# Designing a minibinder against archaeal ribosomal protein eS24

Target, small ribosomal subunit protein eS24 from an unclassified archaeon: MKSKIVDKNDNPLMKREEVRIEIEHFGEKTPDRKIILAESAKLLNKDEKLISVNKIRTFYGESKCMIRVHVYKNSKDLENNEPKYLIKRNTFEEKKEEAKPEEKKEEKQAAAKPEEVKSE

Starting binder: GHYRRYRRYYYLYRLIQIREDYKELARRSKKKRRKAEKVIKDAKKFIRKMERLYRKYGRSNREMRRLVERFAREYAEDFKEEFERIKRQ

Folding the sequences together gives this model.
Amino acid sequence: MKSKIVDKNDNPLMKREEVRIEIEHFGEKTPDRKIILAESAKLLNKDEKLISVNKIRTFYGESKCMIRVHVYKNSKDLENNEPKYLIKRNTFEEKKEEAKPEEKKEEKQAAAKPEEVKSE
Amino acid sequence: GHYRRYRRYYYLYRLIQIREDYKELARRSKKKRRKAEKVIKDAKKFIRKMERLYRKYGRSNREMRRLVERFAREYAEDFKEEFERIKRQ
């Protein structure tokens, strides 16, 4: 699998780069989103957590994909500027969801409801 | 006057219309309602962000205006593509 950067655009309002990447996968099956994210991170020398795979375009009859990624400097900017459905689509581990707990819900957790005895 | 403002805000209006399309999908399809409602909430966030950016930079130099317009276009396209994807499910 070979990859190259085709185009870069800076977006200072969203504090990201917008990069087009061509992936050539001759003799291999079309890479899935997880593989594309990893290859993009490798090509750009960036942490996968800072990259959002925005679009994947395949070409009928060719072993090539055109990929559009957004590259951020920190996770906060990515979370603020990517649609949540894409964040989820680019997440391949469950780690992301376990992290949110608790700032608002301060253990207001009512105990289980009392099991009431209705005599008789 | 009017169409000049309309052209400048075109993609913001398209993003707002896409949110309305999601609301209609949520109303008509119990199967897709939960997904549509999540996207509606997210689209509302980006509409507000776009409104703030346009207000802040709408009278700025030409490059900043172009960035805001490109930003609005890209989000409108993203949310529209996801809308079509959800509709096909």
């Amino acid at each position: 699998m070979k990859s190259k950067i085709v185009d870069k655009n800076d977006n200072p309002l969203m504090k990201r780069e917008e990069v087009r990447i061509e992936i050539e996968h001759f003799g291999e099956k079309t890479p899935d989103r997880k593989i594309i994210l990893a290859e993009s991170a490798k090509l750009l020398n960036k942490d996968e957590k800072l990259i959002s795979v925005n679009k994947i375009r395949t070409f009928y009859g060719e072993s090539k994909c055109m990929i559009r990624v957004h590259v951020y400097k920190n996770s906060k900017d990515l979370e603020n500027n990517e649609p949540k459905y894409l964040i989820k689509r680019n997440t391949f581990e469950e780690k992301k969801e376990e992290a949110k707990p608790e700032e608002k819900k301060e253990e207001k957790q009512a105990a289980a409801k009392p099991e009431e005895v209705k005599s008789e | 006057g009017h169409y000049r403002r309309y052209r400048r805000y075109y993609y913001l209006y398209r993003l707002i219309q896409i949110r309305e399309d999601y609301k209609e999908l949520a109303r008509r399809s119990k199967k897709k309602r939960r997904k549509a409602e999540k996207v509606i909430k997210d689209a509302k966030k980006f509409i507000r962000k776009m409104e703030r950016l346009y207000r802040k930079y709408g009278r700025s130099n030409r490059e900043m205006r172009r960035l805001v317009e490109r930003f609005a276009r890209e989000y409108a396209e993203d949310f529209k593509e996801e809308f079509e994807r959800i509709k096909r499910q």

All structures and binding outcomes here come from computation, not measurement.

## Phe46Tyr + Lys49Met + Arg73Glu + Phe79Tyr

How do these binder mutations compare with the start?

Prediction: The variant scores far below it. Both tyrosines keep the phenylalanines' packing, and position 73 has no steady contact either way. Met49, however, loses lysine's hydrogen bond to target Asn81, a possible contributor.

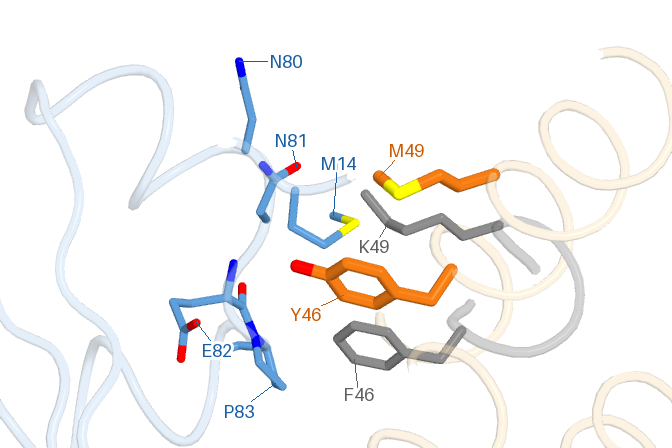
Phe46Tyr + Lys49Met near target Met14 and Asn80 to Pro83, with old side chains gray, new ones orange and target residues blue. These views use one predicted model apiece and draw its polar contacts as dashes; the text goes by what most predictions agree on, which may be fewer bonds.

## Asp42Met + Arg70His + Phe79Met

What do two methionines and a histidine do?

Prediction: They are very harmful, leaving no reliable pose. The original residues supply a hydrogen bond to target Lys84's backbone, a salt bridge to Glu18 and packing against Pro83 and Tyr85, respectively. Which matters most is unclear.

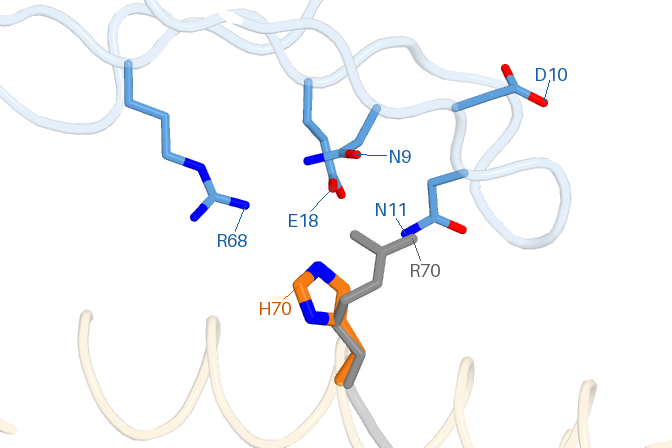
Arg70His, overlaid on the earlier pose, near target Glu18 and Arg68.

## Glu74Arg + Tyr75Thr + Glu81Gln

How does the third helix take these changes?

Prediction: The effect is negative. The binder shifts, and its Arg74 pairs with target Glu18 but faces the like charges of Arg16 and Arg68. Thr75 loses tyrosine's hold on target Asn81 and Pro83, while neutral Gln81 gives up a salt bridge to Lys55.

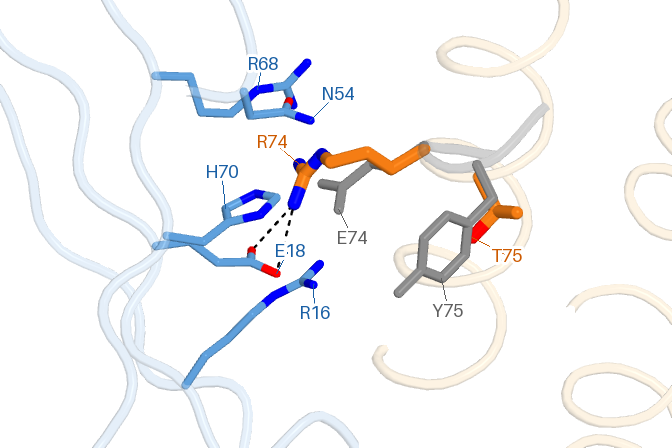
Glu74Arg + Tyr75Thr near target Arg16, Glu18 and Arg68, with the old binder on the new pose.

## Arg19Met + Leu53Phe + Asp78Asn

What follows from one mutation in each helix?

Prediction: Binding is boosted, and all three are carried forward. The larger Phe53 packs against target Leu13 and Met14, where leucine only grazes Met14. Asn78 trades a salt bridge to target Lys55 for a hydrogen bond to Asn54. Position 19 has no steady contact.

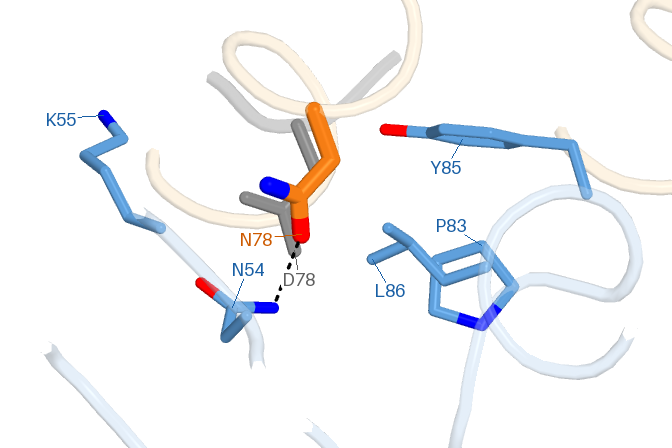
Asp78Asn near target Asn54, Lys55 and Tyr85.

## Phe46Glu + Glu74Leu + Asn78Ile + Phe79Val

How does this combination fare?

Prediction: It scores far below the best design so far, with no dependable pose. Removing two rings that cover target Pro83, along with polar partners for Arg68 and Asn54, plausibly leaves too little to anchor the binder.

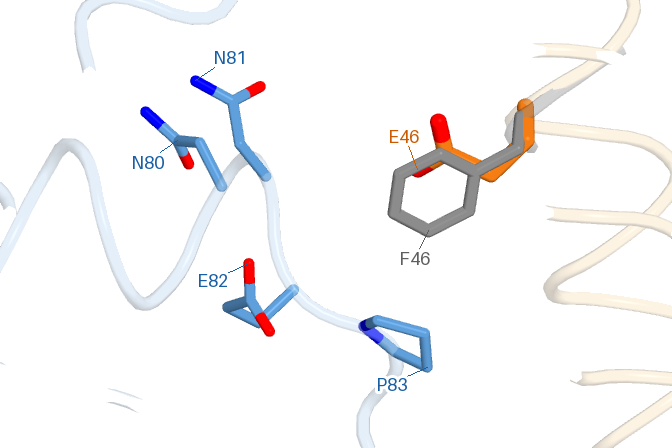
Phe46Glu, overlaid on the earlier pose, near target Asn80 to Pro83.

## Phe46His

Does the kind of ring in the second helix matter?

Prediction: Histidine diminishes binding. Phenylalanine lies across target Asn81, Glu82 and Pro83, whereas the smaller, more polar ring reaches only Asn81. Broad nonpolar coverage seems useful here.

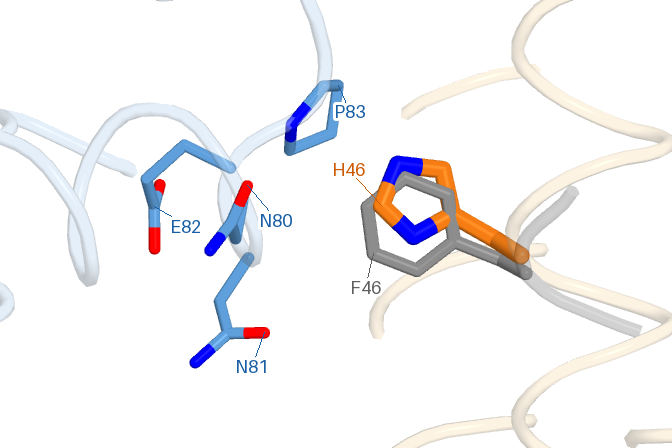
Phe46His near target Asn80 to Pro83.

## Asn78Asp

What happens when aspartate returns?

Prediction: The effect is strongly negative. Asp78 keeps the hydrogen bonds to target Asn54 and Tyr85 and regains the Lys55 salt bridge, so the contacts do not explain the drop. Shedding water from a charged group may cost more than the bridge repays.

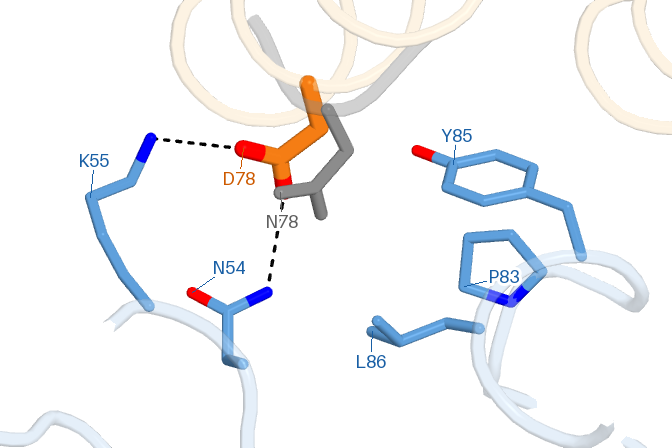
Asn78Asp near target Asn54, Lys55 and Tyr85.

## Tyr11Glu + Lys38Glu + Phe71Gln + Phe79Tyr

What comes of changing three aromatics and a lysine?

Prediction: The set is helpful, and all four are kept. Glu38 gains a salt bridge to target Lys88. Gln71 exchanges packing on target Asn11 and Leu13 for packing on Met14 and a hydrogen bond to Arg16. Tyr79 preserves the contacts with target Pro83 and Tyr85, and position 11 has no steady partner. No single mutation can take the credit.

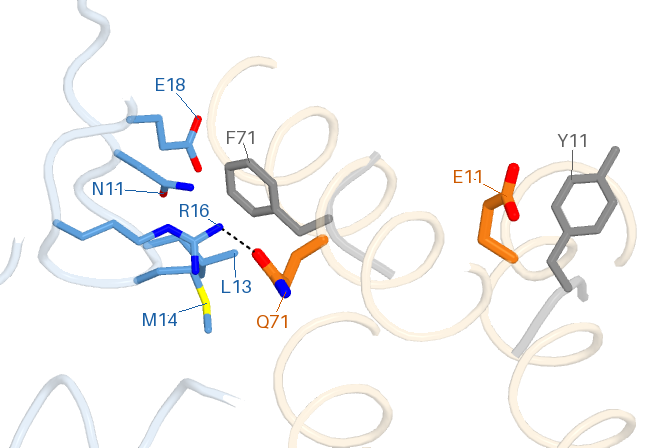
Phe71Gln + Tyr11Glu, with target Asn11, Leu13, Met14 and Arg16.

## Met64Leu + Glu74Asp + Tyr75Phe + Glu82Arg

How do three conservative swaps and a charge reversal perform?

Prediction: They score below the best design so far. Leu64 hardly reaches target Leu13, and the shorter Asp74 pairs with Arg68 but no longer Arg16. Phe75 lacks the hydroxyl that bonds to target Asn81's backbone, and Arg82 puts a like charge beside Arg89.

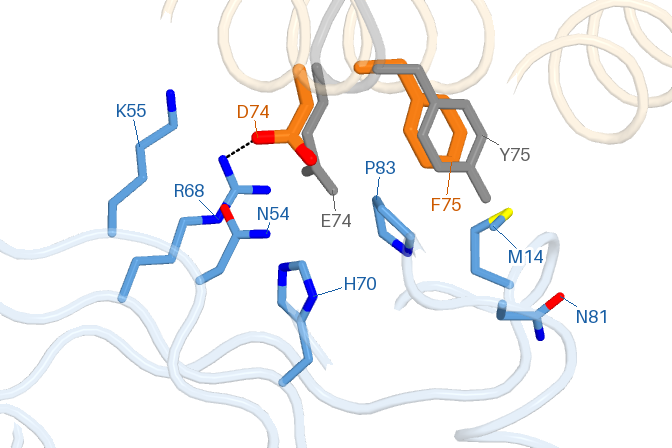
Glu74Asp + Tyr75Phe near target Met14, Arg68, Asn81 and Pro83.

## Phe83Tyr

What does a hydroxyl near the binder's C-terminus do?

Prediction: It boosts binding and is carried forward. Neither ring touches the target steadily, so the contacts offer no explanation. An effect on the binder's own fold is possible.

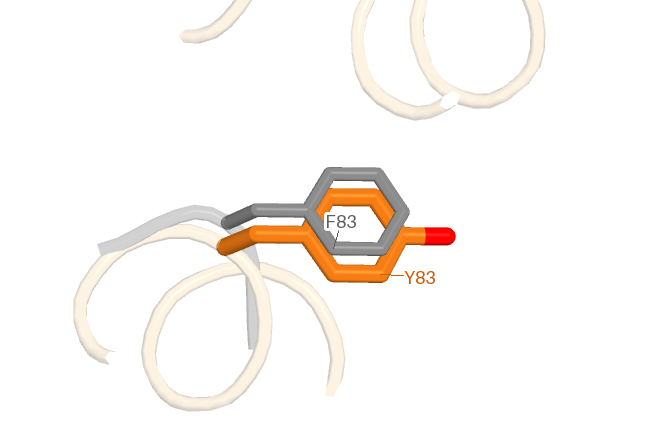
Phe83Tyr, with no target residue close enough to draw.

## Tyr79Trp

What does a larger ring do here?

Prediction: It is very harmful. Tyrosine packs against target Pro83 and Tyr85, but tryptophan only brushes Tyr85. Binder Phe46 also loses its packing, suggesting that the extra bulk disrupts the whole patch.

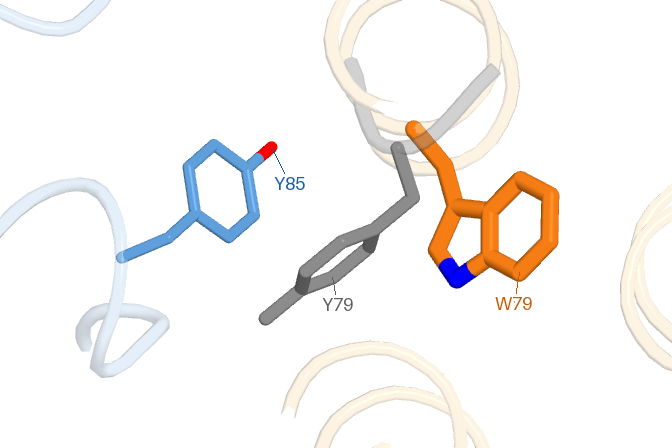
Tyr79Trp near target Tyr85, with the old binder on the new pose.

## Lys35Arg + Phe53Leu + Leu67Met + Glu81Asp

What if every side chain keeps its general character?

Prediction: Binding falls sharply. Leu53 and Met67 still pack on target Leu13, and Met67 adds Asn11. The trouble may be electrostatic: Arg35 approaches target Arg89, and the shorter Asp81 loses the Lys55 salt bridge.

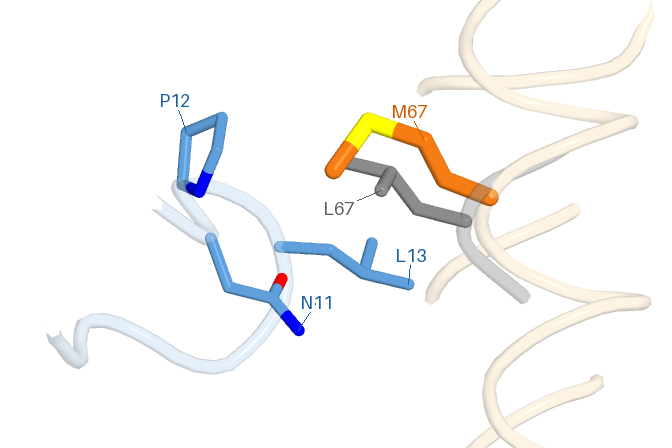
Leu67Met near target Asn11, Pro12 and Leu13, with the old binder on the new pose.

## Lys49Met

How does this mutation fare alone?

Prediction: It scores far below the best design so far. Lysine hydrogen-bonds to target Asn81 and the backbone of Asn80. Methionine makes only glancing contact, and its nonpolar tip may suit these polar groups poorly.

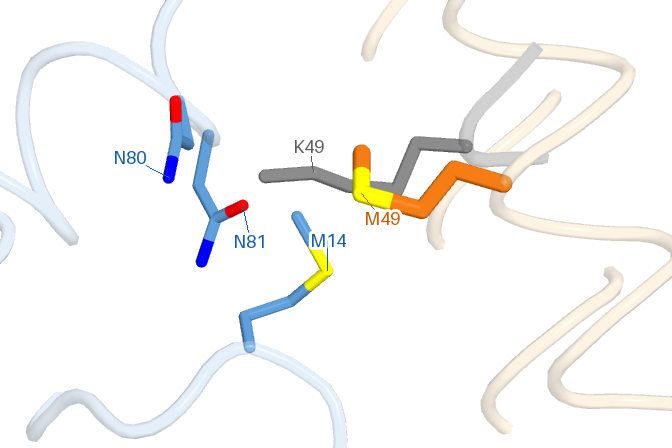
Lys49Met near target Met14, Asn80 and Asn81, with the old binder on the new pose.

## Phe46Trp + Glu81Ala + Glu82Ile

What is the effect of a bigger ring and two fewer acids?

Prediction: It is strongly negative. Trp46 extends its packing to target Asn80, but binder Tyr79 loses Pro83. The salt bridges to target Lys55 and Arg89 also vanish with the glutamates.

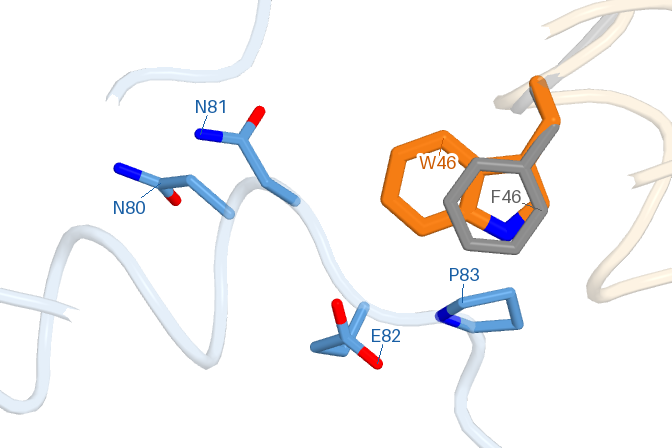
Phe46Trp near target Asn80 to Pro83, with the old binder on the new pose.

## Asp42Asn + Leu67Phe + Asn78Ser + Glu82Asn

Where do these four leave the design?

Prediction: It lands far below the best design so far. The pose moves, Asn42 loses the hydrogen bond to target Lys84's backbone, and Asn82 cannot form the Arg89 salt bridge. New contacts from Phe67 to target Asn11 and Ser78 to Asn54 apparently do not compensate.

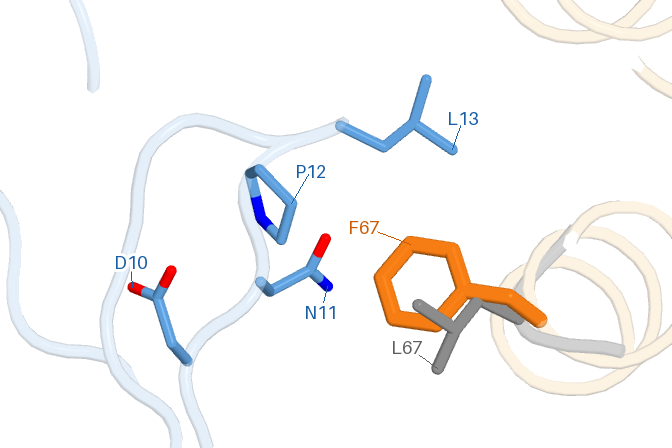
Leu67Phe near target Asp10 to Leu13, with the old binder on the new pose.

## Met64Ala + Val68Leu + Glu77Ser + Glu82Leu

What about resizing two nonpolar residues and removing two charges?

Prediction: This is harmful. Little Ala64 scarcely meets target Leu13, though Leu68 maintains valine's contact there. Ser77 gains a hydrogen bond to target Lys55, while Leu82 still packs on Tyr85 but forfeits the Arg89 salt bridge.

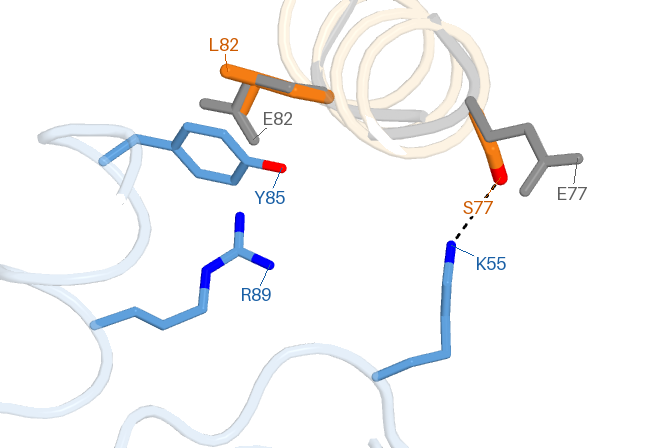
Glu82Leu + Glu77Ser near target Lys55, Tyr85 and Arg89, with the old binder on the new pose.

## Tyr79Arg + Glu82Phe + Arg85Asp

How does the end of the third helix respond?

Prediction: Binding is greatly diminished. The binder repositions, and both Arg79 and Phe46 lose target Pro83. Phe82 and Asp85 find no steady partner, although aspartate might seem a natural match for target Arg89.

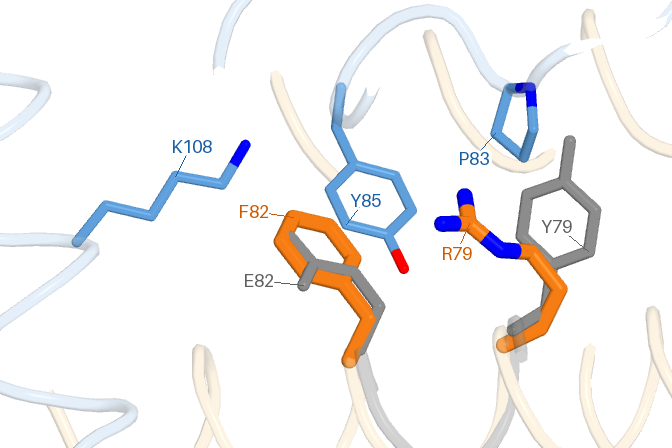
Tyr79Arg + Glu82Phe near target Pro83 and Tyr85, with the old binder on the new pose.

## Lys49Gln

What does a neutral amide do in lysine's place?

Prediction: It is harmless, scoring about level with the best design so far, and lysine stays. Glutamine also loses the hydrogen bonds to target Asn80 and Asn81, so their loss alone cannot explain methionine's result. Polarity may matter more.

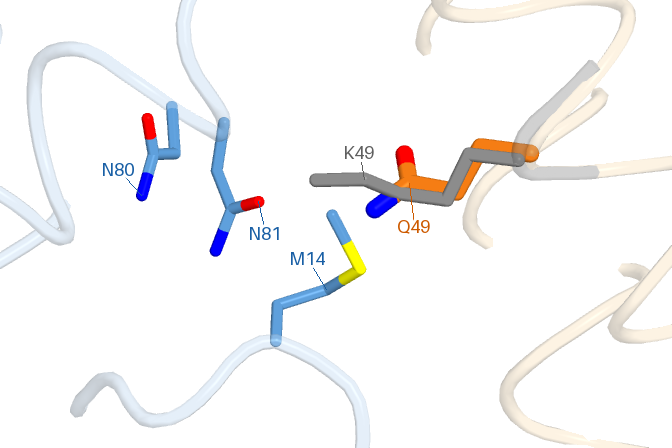
Lys49Gln near target Met14, Asn80 and Asn81.

## The final design

The best design overall carries Tyr11Glu + Arg19Met + Lys38Glu + Leu53Phe + Phe71Gln + Asp78Asn + Phe79Tyr + Phe83Tyr. It scores far above the start, with a confidently modelled interface.

Final binder: GHYRRYRRYYELYRLIQIMEDYKELARRSKKKRRKAEEVIKDAKKFIRKMERFYRKYGRSNREMRRLVERQAREYAENYKEEYERIKRQ

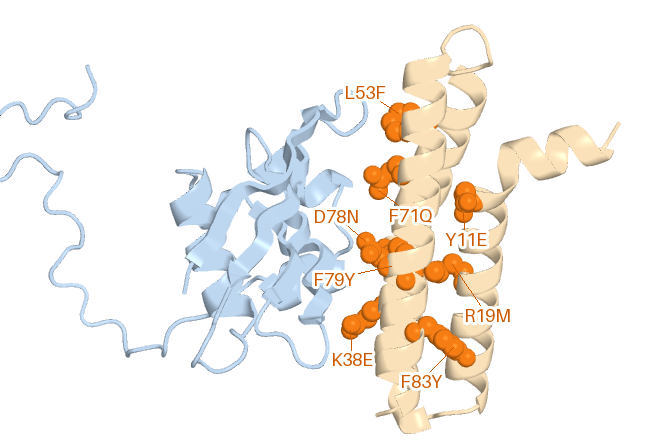
The final complex, with the target pale blue, the binder pale orange and mutated side chains as orange spheres.

## What this target wants

The predictions favor two packed patches. Binder Phe46, Tyr75 and Tyr79 surround target Pro83, with Tyr79 also meeting Tyr85. Binder Phe53, Tyr57, Met64, Leu67 and Val68 cover target Leu13. Single mutations argue against histidine at 46 and tryptophan at 79.

Around these patches, the favored design is polar. Binder Asp42 and Lys49 hydrogen-bond to the target, as does Gln71. Glutamates at 74, 81 and 82 pair with target Arg16 and Arg68, Lys55, and Arg89, respectively. Every variant that replaces one scores lower, though always alongside other mutations.

More charge pairing is not always favored: binder position 78 prefers asparagine to aspartate. Position 49 accepts lysine or glutamine but disfavors methionine, and position 83 prefers tyrosine to phenylalanine despite having no steady target contact.